A tryptophan on a helix rich in aspartates marks the binding site on this target, a barnase inhibitor from Thauera. The binder is a 68-residue minibinder. Every structure and binding effect described here is inferred by computation, and none has been measured.

The target sequence is MIPSPSDSPLDVRVELADCTDKAGLLRRFAEAFRFPDWFGHNWDALADCLTDLSWLPAPAYRVVLCNSSTLRTTHPDVLATTFDILDDTTRCWAEAGIAFSVEVMEDDAPSASARPPHDAPR

The starting binder is QIYRIFRERRYREKRRLVEEYLYENGLEYDFDMLQDIYDFIYFYRRYLPRYPEARDYVVERFREYLRQ

Modelled complex:
Amino acid sequence: MIPSPSDSPLDVRVELADCTDKAGLLRRFAEAFRFPDWFGHNWDALADCLTDLSWLPAPAYRVVLCNSSTLRTTHPDVLATTFDILDDTTRCWAEAGIAFSVEVMEDDAPSASARPPHDAPR
Amino acid sequence: QIYRIFRERRYREKRRLVEEYLYENGLEYDFDMLQDIYDFIYFYRRYLPRYPEARDYVVERFREYLRQ
């Protein structure tokens, strides 16, 4: 856990392996971004903290969401809301001249040849 | 009063406004209820600018929820 130099982007990894619900997602964001103790466990608090980050000053932020497949299966709405918030966050930081980028990494995905049933749509 | 809660974007200021409203109106609450309140506010705040005619409806539903 080595801090980045103050003149380079801050890399933040949000590990979502085995994350199944909203509470787990919020906790992992709080851990990855080191949210203050006053963090509420709700969407409004997440959005506010992500656009604040005064405890993690950096010239840019690079966020990677890792291994979201379980959460996508169990609560796709939670993941969708998370991306909505991250899109808004990117826009807010851009207005301040600071890059806030988000990438998704699904490094445990099965083979691309695994096929969903498609031959019997309605 | 409630309209201020919906327009405030900063969570800690919104928390102060919500708790002040609940206190002034003698409404009891716990941590879980507060999180539901903030999620309610977040969800509808994203839609109010596009549907200003729904603002009074949303505020009234919010009041009804708080009074249960």
């Amino acid at each position: 856990m080595i801090p980045s130099p103050s003149d380079s982007p801050l890399d933040v990894r949000v590990e979502l392996a085995d994350c199944t619900d909203k509470a787990g997602l919020l906790r992992r964001f709080a851990e990855a971004f080191r949210f203050p103790d006053w963090f509420g466990h709700n969407w409004d608090a997440l959005a506010d903290c992500l656009t604040d980050l005064s405890w993690l000053p950096a010239p840019a932020y690079r966020v990677v969401l890792c291994n979201s497949s379980t959460l996508r299966t169990t609560h796709p709405d939670v993941l969708a809301t998370t991306f909505d918030i991250l899109d808004d966050t990117t826009r807010c930081w851009a207005e301040a001249g600071i890059a806030f980028s988000v990438e998704v990494m699904e490094d445990d995905a099965p083979s691309a040849s695994a096929r969903p049933p498609h031959d019997a749509p309605r | 009063q409630i309209y201020r809660i919906f327009r405030e974007r900063r969570y800690r200021e919104k928390r102060r406004l919500v708790e002040e409203y609940l206190y002034e109106n003698g409404l009891e609450y716990d941590f879980d209820m507060l999180q539901d309140i903030y999620d309610f506010i977040y969800f509808y705040r994203r839609y109010l600018p596009r549907y200003p005619e729904a603002r009074d409806y949303v505020v009234e539903r919010f009041r009804e929820y708080l009074r249960q």

That tryptophan is the target's Trp43, with Asp44 and Asp48 on the same helix and a loop carrying Trp38, Gly40, His41 and Asn42 just before it. From the binder's second helix, Tyr11 lies against the target's Trp38, Gly40, Ala45 and Asp48, Lys14 pairs with Asp44, and Arg12 and Arg15 meet Trp38. From its third helix, Gln35 and Tyr38 contact the target's Asn42, Asp39 and Tyr42 rest on Trp43, and Arg45 and Arg46 pair with Asp44 and Asp88, respectively.

Round 1 changes the binder's phenylalanine 31 to tyrosine, and the predicted outcome, compared with the start, is a gain in binding. Phe31, on the third helix, only grazes the target's His41, while Tyr31 brushes Gly40 as well. Elsewhere, the binder's Arg10 picks up a salt bridge to Asp48. A hydroxyl plausibly suits the polar backbone of this target loop, though the contact is light. Tyr31 is carried forward.

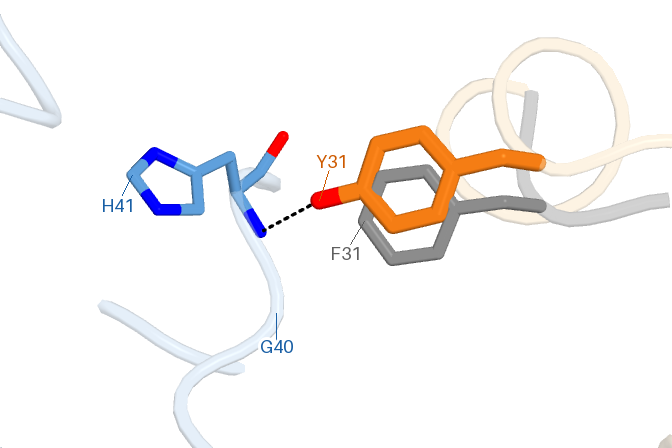
Phenylalanine 31 to tyrosine beside the target's Gly40 and His41, with the old side chain gray, the new one orange and target residues blue. Each close-up shows one of several predicted models, with close polar atoms joined by dashes; the text follows the consensus of the predictions, so the two can differ.

Round 2 combines arginine 12 to alanine with glutamine 35 to isoleucine. After these edits, the binder is expected to show a large loss in affinity relative to the best design so far. Arg12 had rested on the target's Trp38, and Gln35 had hydrogen-bonded to Asn42 and the His41 backbone. The variant cannot be placed reliably. Alanine lacks the reach and isoleucine the polar side chain for those contacts, so either edit could be responsible, and neither is kept.

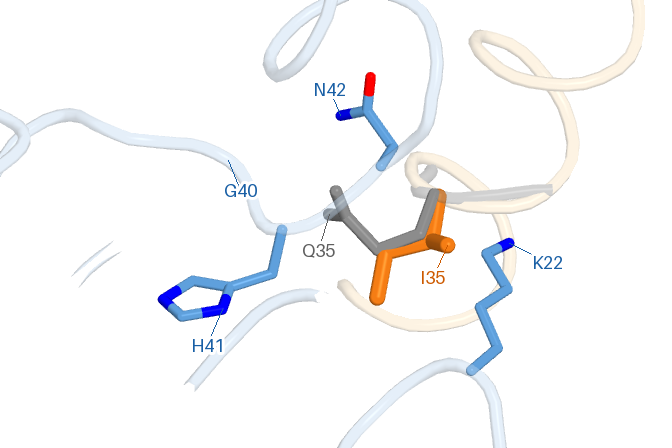
Glutamine 35 to isoleucine, with the target's Lys22, Gly40, His41 and Asn42.

Round 3 sets lysine 14 to leucine against the best design so far, and the prediction comes back far worse. Lys14 had lain against the target's Asp44 and formed a salt bridge with it. With leucine, no convincing complex emerges, probably because a hydrocarbon offers that carboxylate nothing in return for the water it displaces. The edit is dropped.

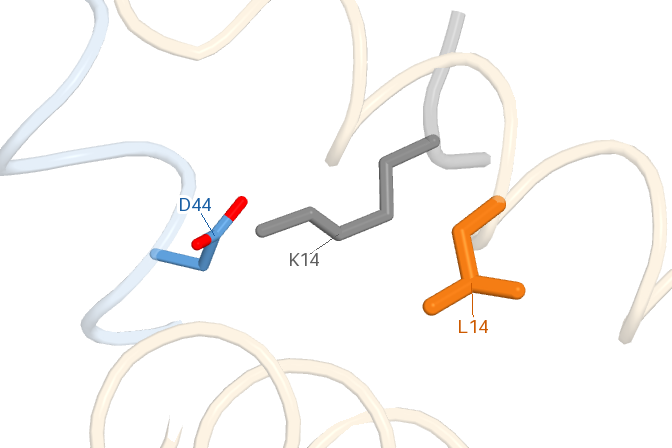
Lysine 14 to leucine, laid onto the earlier design's pose beside the target's Asp44.

Round 4 changes lysine 14 to arginine. Think of this as a large upgrade to predicted binding. Arg14 touches the target's Asp44 and pairs with its charge just as lysine did, so the contacts alone do not explain the size of the gain. Arginine's flat guanidinium may meet the carboxylate with better hydrogen-bond geometry. Arg14 joins Tyr31 in the best design so far.

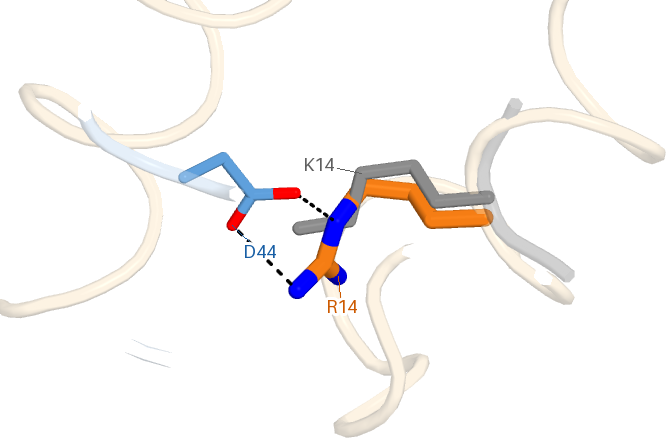
Lysine 14 to arginine beside the target's Asp44.

If you change tyrosine 38 to asparagine, as round 5 does, modelled binding stays about where it is. The smaller residue still sits against the target's Asn42 and adds a hydrogen bond to Asp44. Meanwhile, Asp44 loses its packing with the binder's Arg14 and its salt bridge with Arg45. These changes may offset each other, and the ring appears dispensable. The design keeps Tyr38.

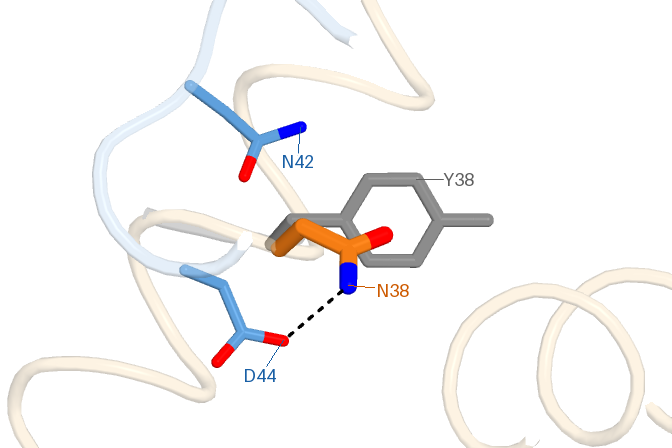
Tyrosine 38 to asparagine, with the target's Asn42 and Asp44.

Bearing tyrosine 42 to isoleucine and phenylalanine 43 to lysine, the round 6 binder is predicted to hold the target far less strongly. On the third helix, Tyr42 had covered the target's Trp43, Asp44, Ala47 and Ile85, and Phe43 had leaned on Trp43 and Thr81. The variant finds no dependable orientation. This largely nonpolar patch probably suits broad rings better than a short branched chain and a charge, but the edits cannot be judged separately. Both are discarded.

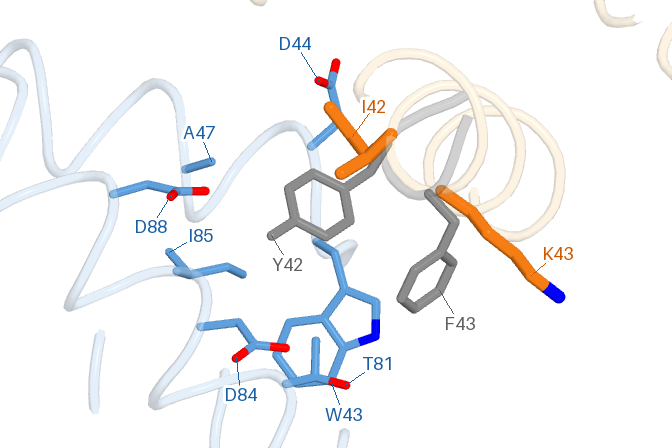
Tyrosine 42 to isoleucine and phenylalanine 43 to lysine, laid onto the earlier pose near the target's Trp43, Asp44, Ala47, Thr81 and Ile85.

For round 7, arginine 15 to proline, the computed outcome against the best design so far is a large loss in binding. Arg15 had donated a hydrogen bond to the backbone of the target's Trp38. Proline makes no lasting contact, and the neighbouring Arg14 no longer lies snugly against Asp44. Lacking a backbone NH, proline may also distort the binder's second helix. Arg15 stays.

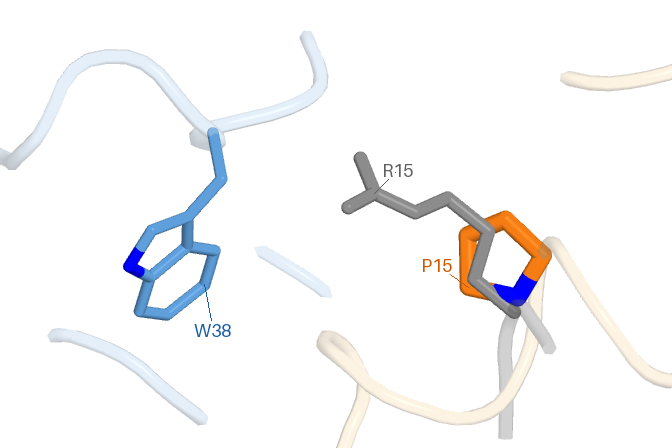
Arginine 15 to proline beside the target's Trp38.

Round 8 pairs leucine 27 to isoleucine with proline 49 to arginine, after which the binder shows a gain in predicted affinity. Position 27, in a binder loop, has no persistent target contact with either residue. Pro49 had none either, but Arg49 reaches from the third helix to form a salt bridge with the target's Asp88, and the binder's Arg46 settles against Asp84. In exchange, Tyr11 loses its packing against the target's Gly40, Arg14 its packing against Asp44, and Arg45 its salt bridge to Asp44. The new charge pair and the removal of a helical proline are plausible reasons for the gain, though neither edit is tested alone. Both are carried forward.

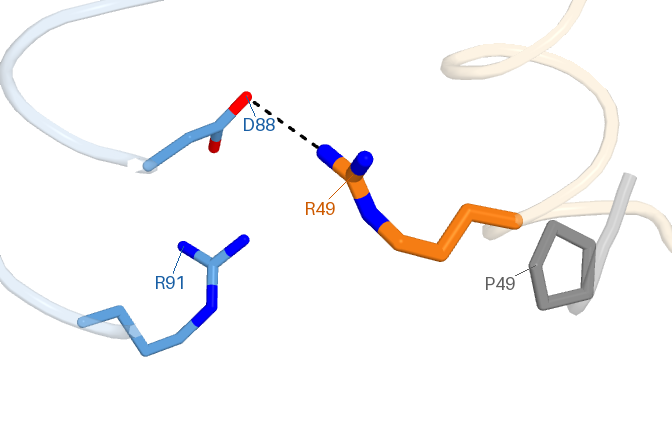
Proline 49 to arginine, with the target's Asp88 and Arg91.

Round 9 compares arginine 15 to phenylalanine with this updated design, and predicted binding is worse. The hydrogen bond to the target's Trp38 backbone goes and the ring finds no stable partner, although the binder's Arg45 regains its bridge to Asp44. Both replacements at position 15 remove a hydrogen-bond donor, and phenylalanine perhaps costs less because a helix accommodates it more easily than proline. The edit is not kept.

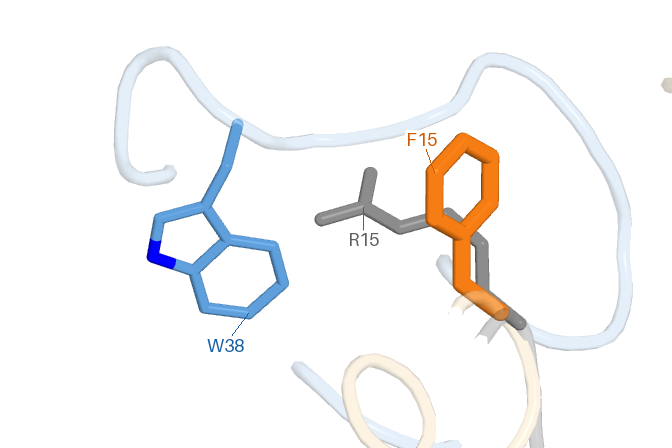
Arginine 15 to phenylalanine beside the target's Trp38.

Round 10 takes tyrosine 11 to glutamine, which you can think of as a large downgrade to modelled binding. In the best design so far, Tyr11 spans the target's Trp38, Asp44, Ala45 and Asp48, hydrogen-bonds to Asn42, and bonds to Asp48 through its own backbone. Glutamine keeps the contacts with the target helix but gives up Trp38 and Asn42. The binder's Tyr31 and Gln35 also lose their hydrogen bonds to the His41 backbone, and Asp39 its contact with Asn42. This suggests that Tyr11, which is retained, helps seat the whole target loop.

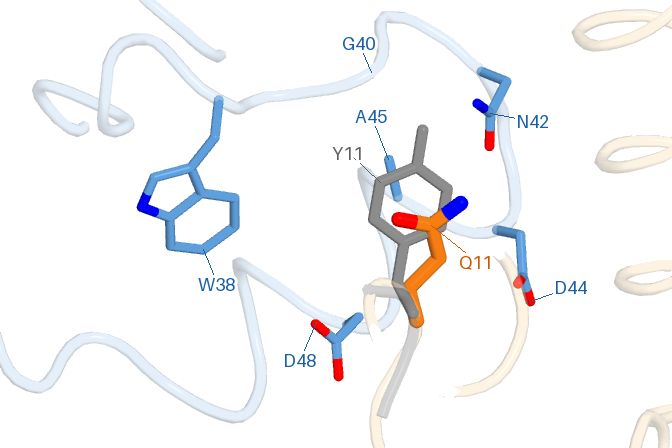
Tyrosine 11 to glutamine among the target's Trp38, Gly40, Asn42, Asp44, Ala45 and Asp48.

Change tyrosine 38 to serine, as in round 11, and expected binding stays essentially put. Serine still touches the target's Asn42. Around it, the binder's Tyr11 gains packing with Gly40 and Asn42, and Gln35 a hydrogen bond to the Gly40 backbone, while Arg15 and Tyr31 lose their bonds to the target backbone and Asp39 comes off Asn42. As with asparagine, the interface seems able to rearrange around a smaller residue at little cost. Tyr38 remains.

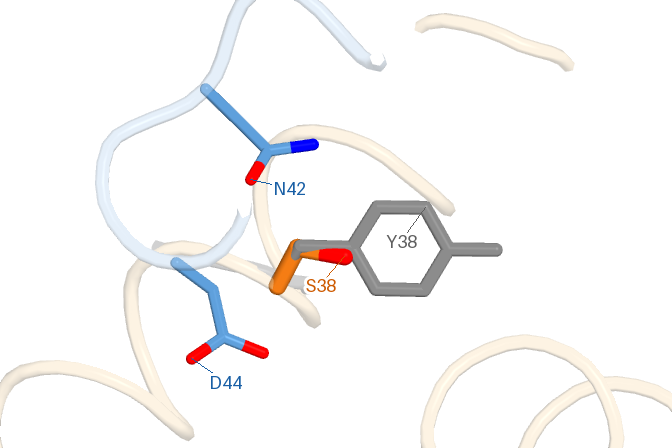
Tyrosine 38 to serine, with the target's Asn42 and Asp44.

Carrying arginine 46 to isoleucine, the round 12 binder is computed to bind with roughly unchanged strength. Arg46 had lain against the target's Asp84 and paired with Asp88, whereas isoleucine only skims Asp88. The binder's Arg49 still serves that aspartate, and Arg45 recovers its salt bridge to Asp44, which together may cover the loss. The design keeps Arg46.

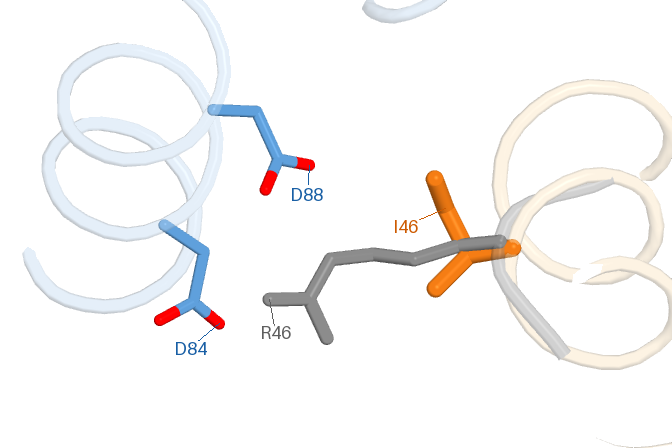
Arginine 46 to isoleucine, with the target's Asp84 and Asp88.

In round 13, tyrosine 11 to leucine, the predicted result relative to the best design so far is a loss in binding. Leucine still fits against the target's Asp44, Ala45 and Asp48, but lacks the Trp38 contact and the hydrogen bonds to Asn42 and Asp48. The binder's Arg10 loses its salt bridge to Asp48 as Arg45 gains one to Asp44. Nonpolar bulk apparently does only part of tyrosine's job, and the edit is set aside.

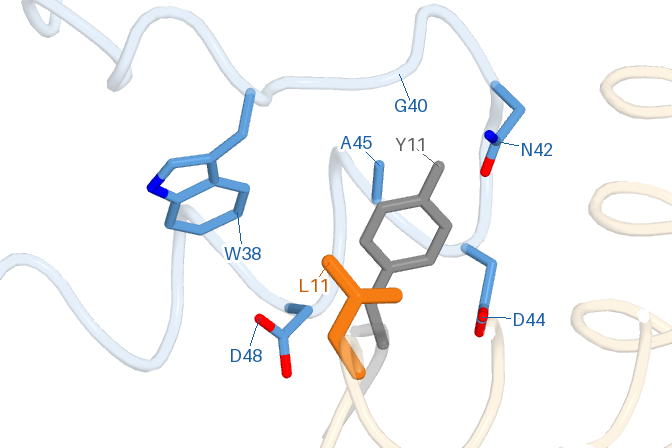
Tyrosine 11 to leucine among the target's Trp38, Gly40, Asn42, Asp44, Ala45 and Asp48.

After tyrosine 38 to leucine and aspartate 39 to valine in round 14, the binder shows a large drop in predicted affinity. Tyr38 had touched the target's Asn42. Asp39 had paired with the target's Lys22, nestled against Asn42 and Trp43, and accepted a hydrogen bond from the Trp43 backbone. No trustworthy bound arrangement is found for the variant. Since position 38 tolerates other changes, valine is the likelier cause, though leucine is not tested alone. Neither edit is kept.

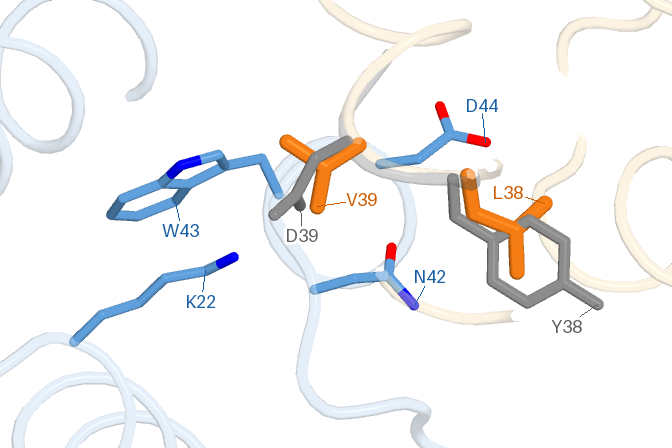
Tyrosine 38 to leucine and aspartate 39 to valine, laid onto the earlier pose with the target's Lys22, Asn42, Trp43 and Asp44.

Round 15 puts tyrosine 11 to isoleucine up against the best design so far, and computed binding is far worse. Of tyrosine's partners on the target, isoleucine retains only Ala45 and Asp48, and the binder shifts on the site. Branching close to the backbone may make it fit less well than leucine, besides lacking the ring and hydroxyl. Tyr11 stays.

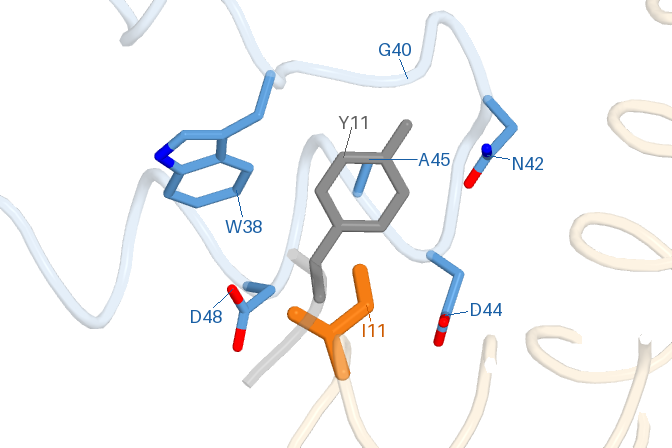
Tyrosine 11 to isoleucine among the target's Trp38, Gly40, Asn42, Asp44, Ala45 and Asp48.

Round 16, tyrosine 31 to arginine, amounts to a downgrade in predicted binding. In the best design so far, Tyr31 hydrogen-bonds to the backbone of the target's His41. Arginine holds no consistent contact, and the binder's Gln35 loses its own bond to that backbone while Asp39 slips off Asn42. A rigid ring probably presents a donor to this loop more precisely than a flexible chain can. Tyr31 is retained.

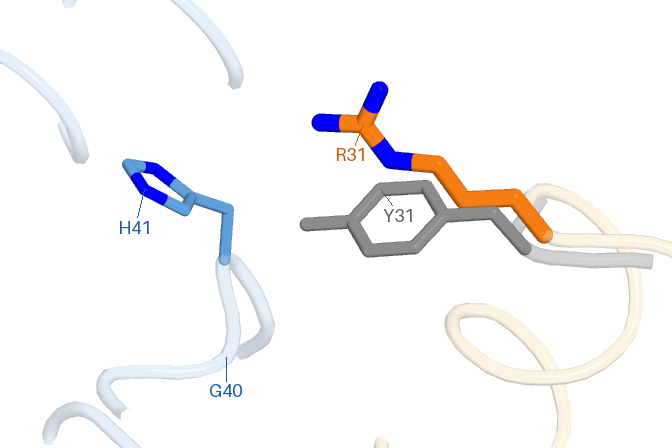
Tyrosine 31 to arginine, with the target's Gly40 and His41.

If you change arginine 10 to glutamine and phenylalanine 43 to arginine, as in round 17, modelled binding goes down. From a binder loop, Arg10 had formed a salt bridge with the target's Asp48 and a hydrogen bond with Thr51, but glutamine hardly reaches Asp48. Arg43 does not replace phenylalanine's packing against the target's Trp43 and Thr81. The binder's Arg45 regains its bridge to Asp44, apparently without making up the difference. Either edit could account for the decline, and both are dropped.

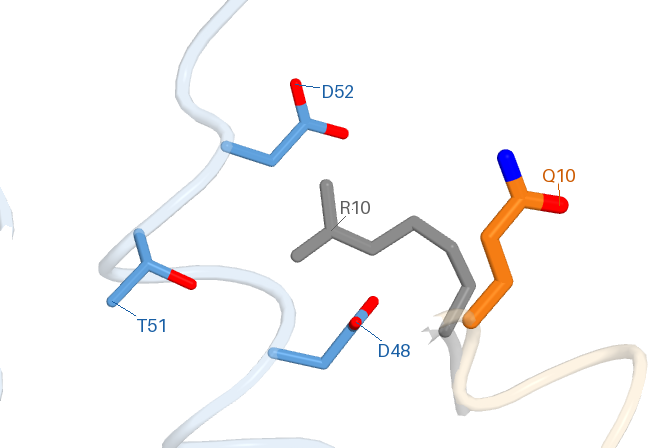
Arginine 10 to glutamine, with the target's Asp48, Thr51 and Asp52.

With aspartate 39 to asparagine and phenylalanine 43 to methionine, the round 18 binder is expected to bind far less strongly. Asparagine keeps the packing and backbone hydrogen bond at the target's Trp43, but leaves Asn42 and reduces the Lys22 salt bridge to a hydrogen bond. Methionine only brushes Trp43 and Thr81, where the ring had packed. The binder's Arg45 and Arg46 gain salt bridges to Asp44 and Asp84, yet the missing charge, the missing ring or both seem to matter more. Neither edit is adopted.

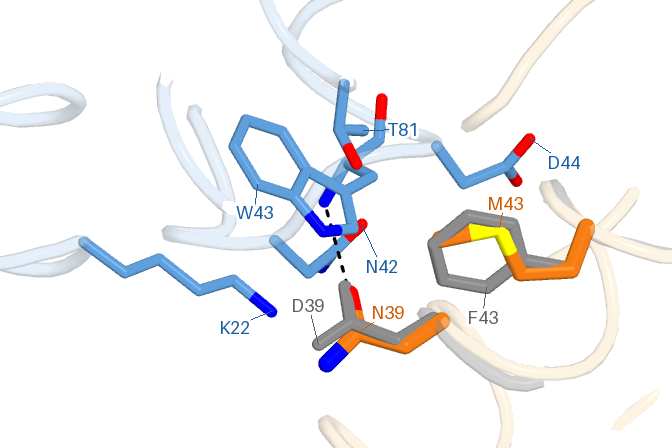
Aspartate 39 to asparagine and phenylalanine 43 to methionine, with the target's Lys22, Asn42, Trp43, Asp44 and Thr81.

Round 19 weighs aspartate 39 to glutamine against the best design so far, and the prediction is far worse. Where aspartate had engaged the target's Lys22, Asn42 and Trp43, glutamine leaves the binder without a credible placement. This single edit shows that position 39 matters in itself to the predicted complex. A need for a short, negatively charged side chain would fit all the variants tried there. Asp39 stays.

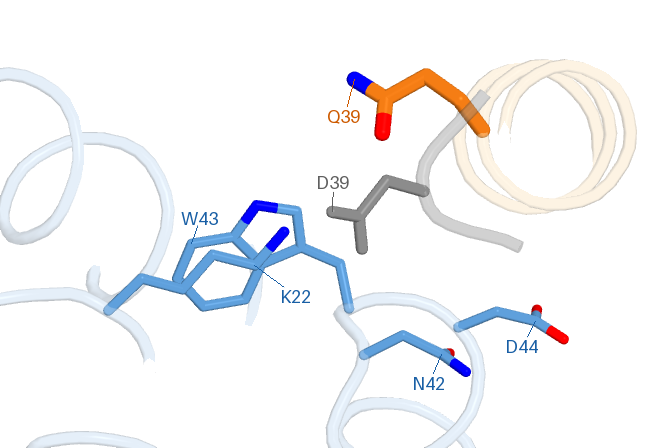
Aspartate 39 to glutamine, with the target's Lys22, Asn42, Trp43 and Asp44.

The best design overall is the one from round 8, carrying phenylalanine 31 to tyrosine, lysine 14 to arginine, leucine 27 to isoleucine and proline 49 to arginine. It is predicted to bind far better than the start, and its interface is modelled with confidence.

Its sequence is QIYRIFRERRYRERRRLVEEYLYENGIEYDYDMLQDIYDFIYFYRRYLRRYPEARDYVVERFREYLRQ

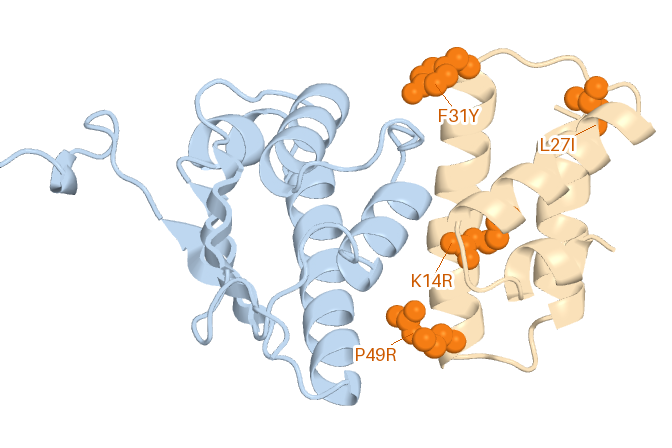
The whole final complex, with the target pale blue, the binder pale orange and the side chains that differ from the start as orange spheres.

Against this target, the predictions favor a binder with aromatic packing at the centre and arginines facing the aspartates. Binder position 14 does best with arginine opposite Asp44, ahead of lysine and leucine. Arg10 and Arg49 pair with the target's Asp48 and Asp88, though the evidence for each comes from paired edits. Position 39 calls for the opposite charge, a short aspartate that meets both Lys22 and the Trp43 backbone.

Along the target's loop, the favored binder residues are tyrosine at 11, reaching from Trp38 to the acidic helix, tyrosine at 31 for the His41 backbone, and arginine at 15 for the Trp38 backbone. Paired edits also argue for keeping the binder's Tyr42 and Phe43 over the target's Trp43, along with Arg12 and Gln35. There is more freedom at position 38, which accepts asparagine or serine, and at 46, which accepts isoleucine with Arg49 present. The predictions weigh against removing the ring at 11, putting proline into the helix at 15, neutralising 14 or 39, and trading the interface aromatics for positive charges, however acidic the target looks.